The target is a response regulator transcription factor from Gulosibacter.

Target sequence: MARIDVVIADQHHLVRAGFSLILQSLDGVNVAEADSVDGAVELVAKHRPRLVLISVKLGERSGFELTRRIRQLGEPQPRILIMVGSRDGDVAELVTRSGADGTVAKYATPEEIVASVRGAVAA

Starting nanobody, numbered sequentially along the chain: QVQLVESGGGLVQAGGTLKLSCAASGSSLSRVPMAWYRQAPGKQRELVASIGSFGNINYADSVKGRFTISKDNAENTLYLRMNSLKPEDTAVYYCKAIFRGWYSDYDYWGQGTQVTVSS

Predicted structure:
Amino acid sequence: MARIDVVIADQHHLVRAGFSLILQSLDGVNVAEADSVDGAVELVAKHRPRLVLISVKLGERSGFELTRRIRQLGEPQPRILIMVGSRDGDVAELVTRSGADGTVAKYATPEEIVASVRGAVAA
Amino acid sequence: QVQLVESGGGLVQAGGTLKLSCAASGSSLSRVPMAWYRQAPGKQRELVASIGSFGNINYADSVKGRFTISKDNAENTLYLRMNSLKPEDTAVYYCKAIFRGWYSDYDYWGQGTQVTVSS
Repeated sequence: MARIDVVIADQHHLVRAGFSLILQSLDGVNVAEADSVDGAVELVAKHRPRLVLISVKLGERSGFELTRRIRQLGEPQPRILIMVGSRDGDVAELVTRSGADGTVAKYATPEEIVASVRGAVAA
Repeated sequence: QVQLVESGGGLVQAGGTLKLSCAASGSSLSRVPMAWYRQAPGKQRELVASIGSFGNINYADSVKGRFTISKDNAENTLYLRMNSLKPEDTAVYYCKAIFRGWYSDYDYWGQGTQVTVSS
């Protein structure tokens, strides 16, 4: 059975590939990628991952829109971290209002990314 | 370590009201799916009511309109208000919480509280 544990939603292929590579180094973690709001919703609904990483922007659409759509899918719910780039503004209020669980910086070191991801899922 | 402790059960006449509490320690119940189950003598444990991560609520058909589930995140406590009680509601009531980990879900159960409804 192909289990997907993490979905990464970002329109930029290099960001997705970088995060995927880091997360796949974790034992037993399977990652899927999406480059659009609709594609990400489909993956989350199908696979019910434990974690979704969502860029602030997904082309012309908002990662916060994607967050709200995921929260409407019912149980089981993933943890959601918003991936924040160096040029994104302060997003704390949008994170809270959308129902996301926190943030992770796109420019963080691999160790910081792993720590954020492990901290987001219970245990 | 997560612990769930139910209280508020007891003996009540048919038509009466009880409010069950399930106090949690060891972890926050915020965004944790929870449920009440019950088990009558000689029967299988059955779902009574559930509340999801973001507040979606479901009830068993047998209790709709009579029972109300709610959760107070500040008090870290799940509630079940039971109105218009019937003898058929007699059972041990259990609180359940579900936490998602990377590899499996973790179900935590309370020890249960007895509800007895006399005719």

All structures and binding outcomes here are computed predictions, not measurements.

The first design changes the nanobody's arginine 31 to threonine, arginine 100 to histidine, glycine 101 to aspartate and aspartate 105 to glutamate, which is predicted to hurt binding badly. In the baseline, Arg31 forms a salt bridge with target Asp101, Arg100 hydrogen-bonds to the target backbone at Arg48, Pro49 and Gln77, and Asp105 pairs with target Arg50. The variant has no reliable pose. Losing the long arginines is a plausible cause, though no replacement is tested alone.

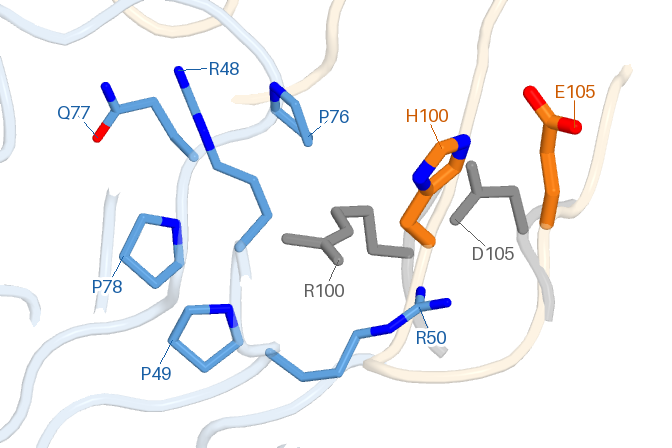
Arginine 100 to histidine and aspartate 105 to glutamate, overlaid on the baseline pose near target Arg48, Arg50 and Gln77, with old side chains gray, new ones orange and target residues blue. Throughout, dashed lines are the polar contacts of just the one model drawn; the description keeps to bonds found in a majority of the models.

With arginine 31 to alanine, arginine 100 to isoleucine, tyrosine 103 to phenylalanine and aspartate 105 to valine, the nanobody is expected to bind far less strongly. No convincing complex emerges. These nonpolar side chains cannot reproduce the salt bridges, Arg100's hydrogen bonds or Tyr103's bond to the backbone of target Asp27.

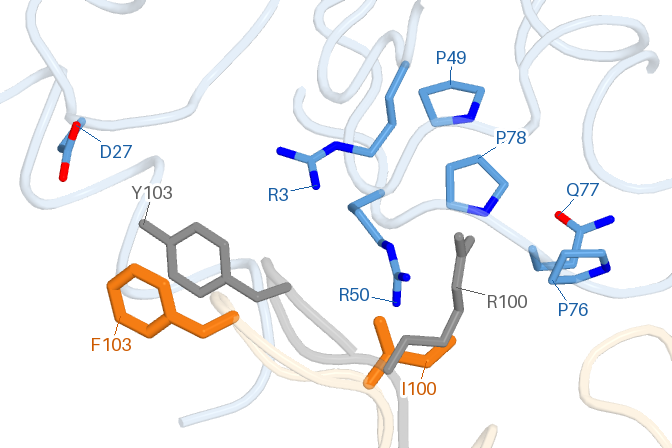
Arginine 100 to isoleucine and tyrosine 103 to phenylalanine, overlaid on the baseline pose near target Asp27, Arg50 and Pro76.

Phenylalanine 54 to tyrosine with serine 104 to lysine is predicted to be roughly affinity-neutral, so the baseline stays. In CDR2, Tyr54 still lies against target Arg71 and Gln77 and adds hydrogen bonds to target Arg71 and Asp101. Other losses may offset this: the nanobody's Arg31 gives up its bond to the backbone of target Gly99, and Ser53 stops resting on target Gln77. Position 104 only grazes target Arg50 either way.

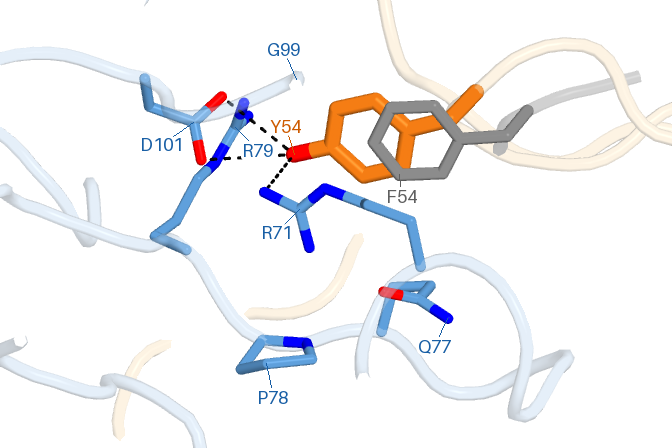
Phenylalanine 54 to tyrosine, beside target Arg71, Gln77 and Asp101.

The complex with serine 30 to valine, arginine 31 to lysine, phenylalanine 54 to tyrosine and asparagine 58 to lysine is modelled as tighter, and this becomes the baseline. Lys31 in CDR1 keeps the salt bridge to target Asp101, trades the Gly99 bond for packing and a backbone hydrogen bond with target Arg79, and no longer crowds the like-charged target Arg71. Tyr54 now hydrogen-bonds to target Arg71, Arg79 and Asp101. Positions 30 and 58 make no lasting contact, so I suspect Lys31 and Tyr54 suit this charged patch together, though the credit cannot be divided.

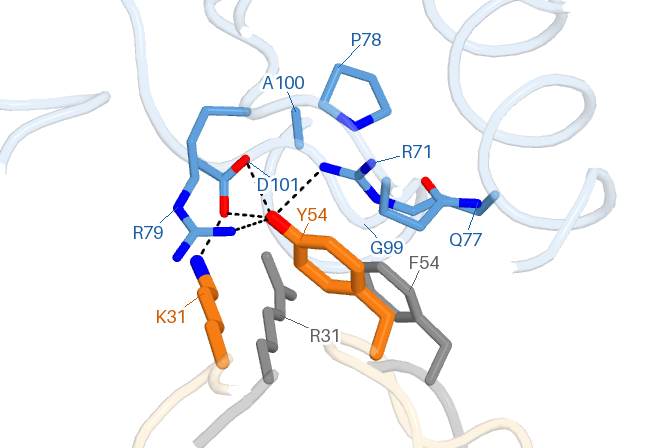
Arginine 31 to lysine and phenylalanine 54 to tyrosine, among target Arg71, Arg79 and Asp101.

Glycine 52 to tyrosine with tryptophan 102 to leucine is expected to hurt binding severely, and leaves no trustworthy pose. Trp102 in CDR3 covers a largely hydrophobic patch that includes target Val6, Leu51, Val117 and Val121. Leucine is hydrophobic too, but may be too small to fill it. A bulky ring could also fit poorly at position 52, where glycine just brushes target Glu75.

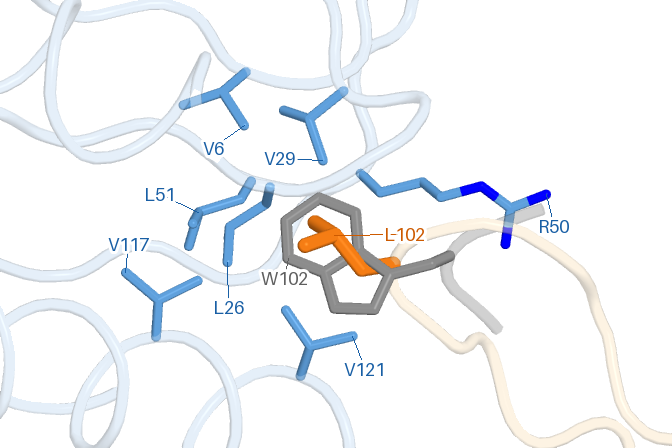
Tryptophan 102 to leucine, facing target Val6, Leu51, Val117 and Val121.

The glycine 101 to threonine, serine 104 to lysine variant is predicted to bind more strongly, and both replacements carry forward. The contacts do not explain why: Thr101 keeps glycine's backbone hydrogen bond to target Arg50, and Lys104 remains peripheral. A branched threonine might steady CDR3, but that is conjecture.

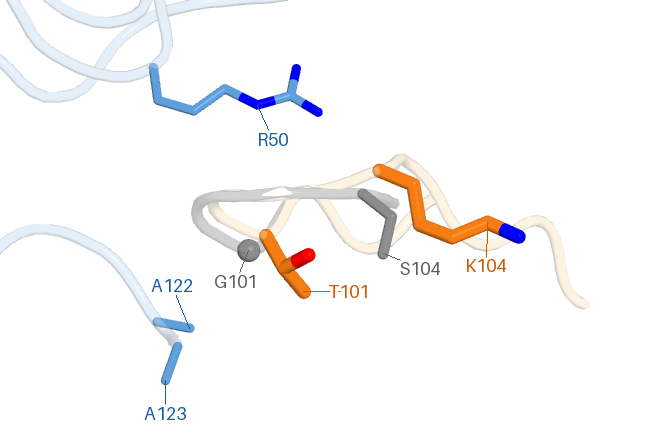
Glycine 101 to threonine and serine 104 to lysine, near target Arg50 and Ala123.

Tyrosine 54 to glycine with threonine 101 to alanine is a strongly affinity-reducing change in the prediction, with no dependable pose. Glycine removes both the ring and the hydroxyl that engage the target around Arg71. That seems the likelier cause, since alanine could in principle keep the backbone bond to target Arg50.

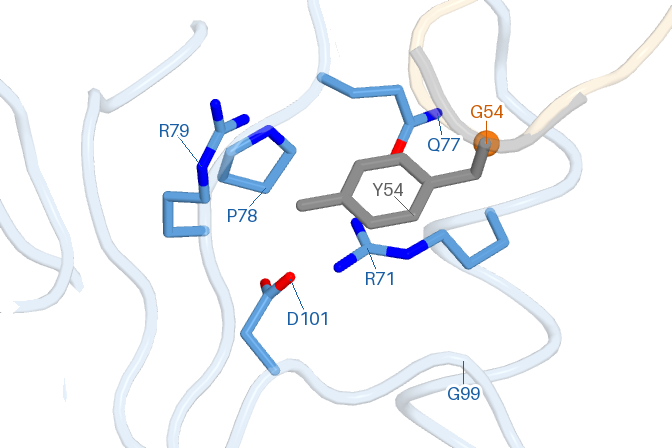
Tyrosine 54 to glycine, overlaid on the baseline pose by target Arg71, Arg79 and Asp101.

With glycine 52 to arginine and aspartate 105 to tyrosine, the modelled complex is much weaker than the baseline and its geometry is uncertain. Tyrosine lacks the negative charge that pairs with target Arg50. Arginine at 52 might seem a natural partner for target Glu75, but any such attraction fails to rescue this combination.

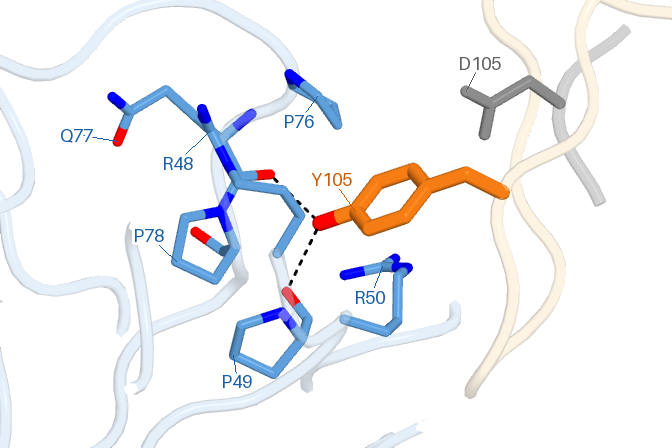
Aspartate 105 to tyrosine, near target Arg48 and Arg50.

Changing arginine 100 to phenylalanine and tryptophan 102 to proline is computed to harm binding greatly. No pose is well supported. Phenylalanine cannot donate Arg100's hydrogen bonds. Proline removes the indole from the hydrophobic patch and, lacking an amide hydrogen, could also disrupt Trp102's backbone bonding to target Arg3 and Arg50.

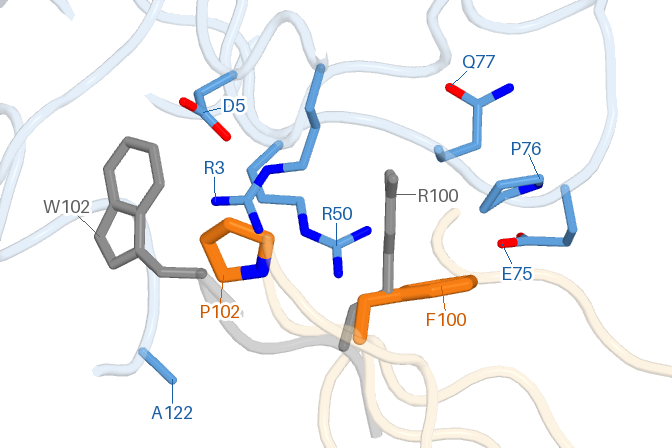
Arginine 100 to phenylalanine and tryptophan 102 to proline, overlaid on the baseline pose near target Arg3, Arg50 and Pro76.

The tyrosine 54 to phenylalanine, lysine 104 to serine variant is expected to bind much more weakly, and has no credible pose. Both replacements restore starting residues, so their effect appears to depend on context. Lys104 hardly meets the target, which points toward the lost hydroxyl and its bonds to target Arg71, Arg79 and Asp101, without proving it.

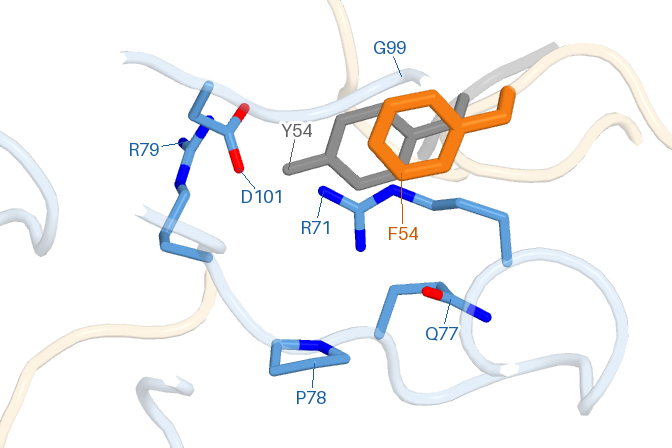
Tyrosine 54 to phenylalanine, beside target Arg71, Arg79 and Asp101.

Glycine 52 to valine with tyrosine 54 to phenylalanine sharply reduces predicted affinity, again without a settled pose. Lys104 stays this time, which strengthens the case for the Tyr54 hydroxyl. Still, valine could independently crowd or strain CDR2 near target Glu75.

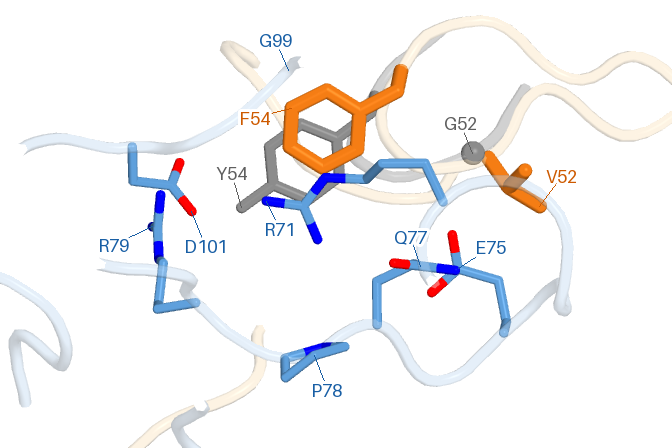
Glycine 52 to valine and tyrosine 54 to phenylalanine, near target Arg71, Glu75 and Asp101.

The complex with proline 33 to alanine and isoleucine 98 to threonine is predicted to be tighter, making it the new baseline. Ala33 rests on target Glu75 as proline did, and position 98 has no consistent target contact before or after. Further along CDR3, Tyr103 gains a backbone hydrogen bond to target Arg3, while Trp102 loses contact with target Asp5. The benefit may come indirectly from the loop settling differently.

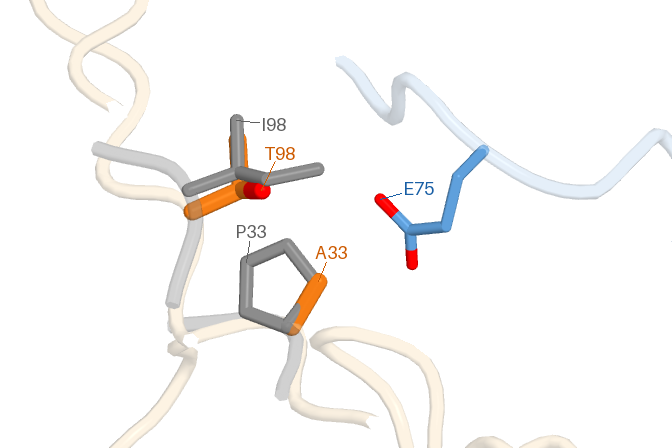
Proline 33 to alanine and isoleucine 98 to threonine, with target Glu75.

Serine 53 to alanine with tyrosine 103 to proline hurts predicted binding heavily. Ala53 keeps the backbone hydrogen bond to target Glu75 but loses the one from the serine hydroxyl. Pro103 bonds through its backbone to target Arg50 instead of Arg3, and the nanobody's Trp102 loses contact with target Arg3 and Val117. Lys31 regains a backbone bond to target Arg79, apparently too little to compensate.

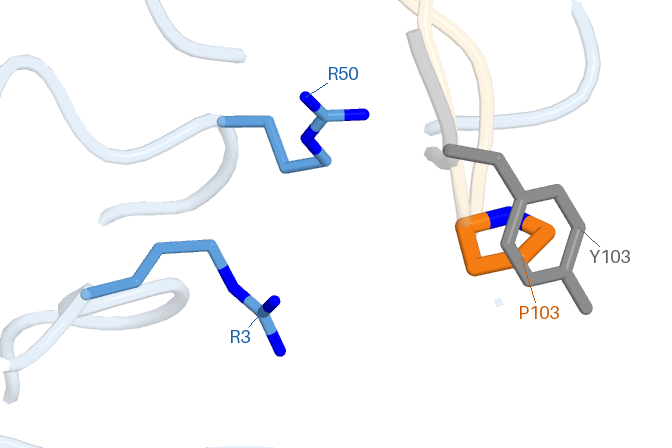
Tyrosine 103 to proline, near target Arg3 and Arg50.

With alanine 33 to valine, serine 53 to glutamine, tyrosine 54 to leucine and aspartate 105 to threonine, the design is predicted to bind far less well. Its placement is unreliable. Larger side chains replace the small ones against target Glu75, leucine cannot make Tyr54's hydrogen bonds, and threonine cannot form the salt bridge to target Arg50. Any of these could contribute.

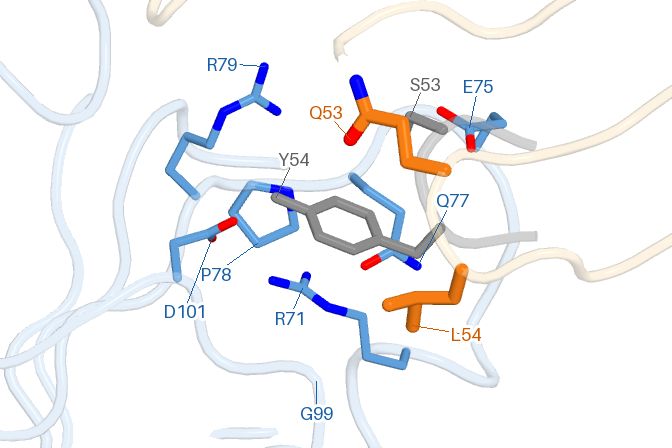
Serine 53 to glutamine and tyrosine 54 to leucine, overlaid on the baseline pose near target Arg71, Glu75 and Gln77.

Serine 53 to arginine with tyrosine 103 to phenylalanine lowers computed affinity steeply and yields no clear pose. Tyr103 bonds to target Arg3 through its backbone, which phenylalanine retains, so position 53 is the stronger suspect. Arginine complements the charge of target Glu75 but may be too long to sit where serine does.

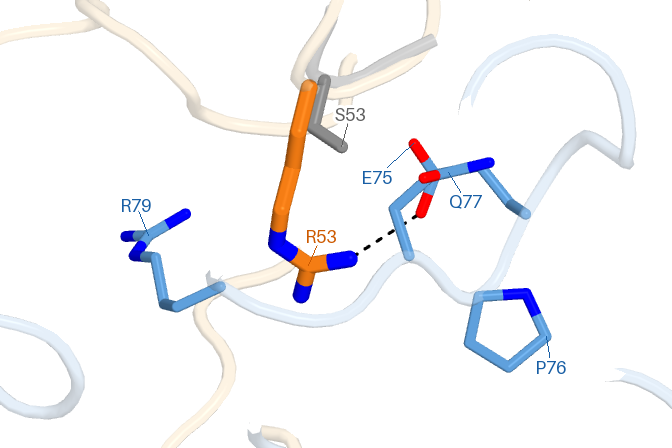
Serine 53 to arginine, near target Glu75 and Gln77.

The best design overall carries Val30, Lys31, Ala33, Tyr54, Lys58, Thr98, Thr101 and Lys104. It is predicted to bind far better than the starting nanobody, with a confidently modelled interface.

Final sequence: QVQLVESGGGLVQAGGTLKLSCAASGSSLVKVAMAWYRQAPGKQRELVASIGSYGNIKYADSVKGRFTISKDNAENTLYLRMNSLKPEDTAVYYCKATFRTWYKDYDYWGQGTQVTVSS

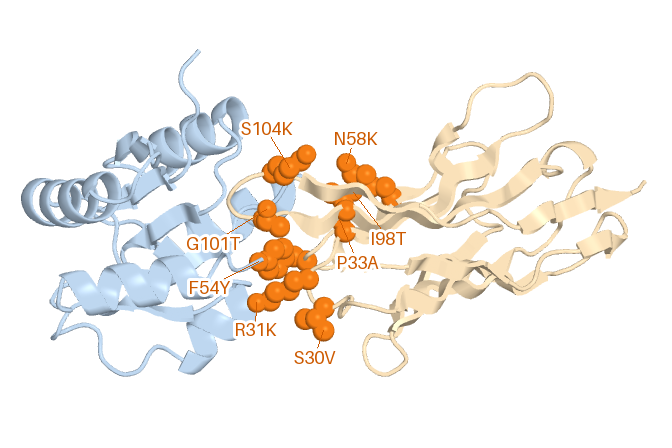
The whole final complex, with the target pale blue, the nanobody pale orange and side chains that differ from the start as orange spheres.

For this target, the predictions favor a large hydrophobic ring and well-placed polar groups. In the nanobody's CDR3, that means Trp102 on the patch around target Val6, Leu51, Val117 and Val121, Arg100 bonding to the target's loop backbone, and Asp105 pairing with target Arg50. The backbones of Thr101, Trp102 and Tyr103 hold target Arg50 and Arg3. In CDR1 and CDR2, the favored arrangement is Lys31 against target Asp101, Tyr54 hydrogen-bonding among target Arg71, Arg79 and Asp101, and small Ala33 and Ser53 at target Glu75.

The predictions disfavor bulk at nanobody positions 52 and 53, loss of the hydroxyl at 53 or 54, a smaller side chain at 102, proline at 102 or 103, and loss of charge at 100 or 105. Every design changes several residues together, so these preferences are inferences from combinations.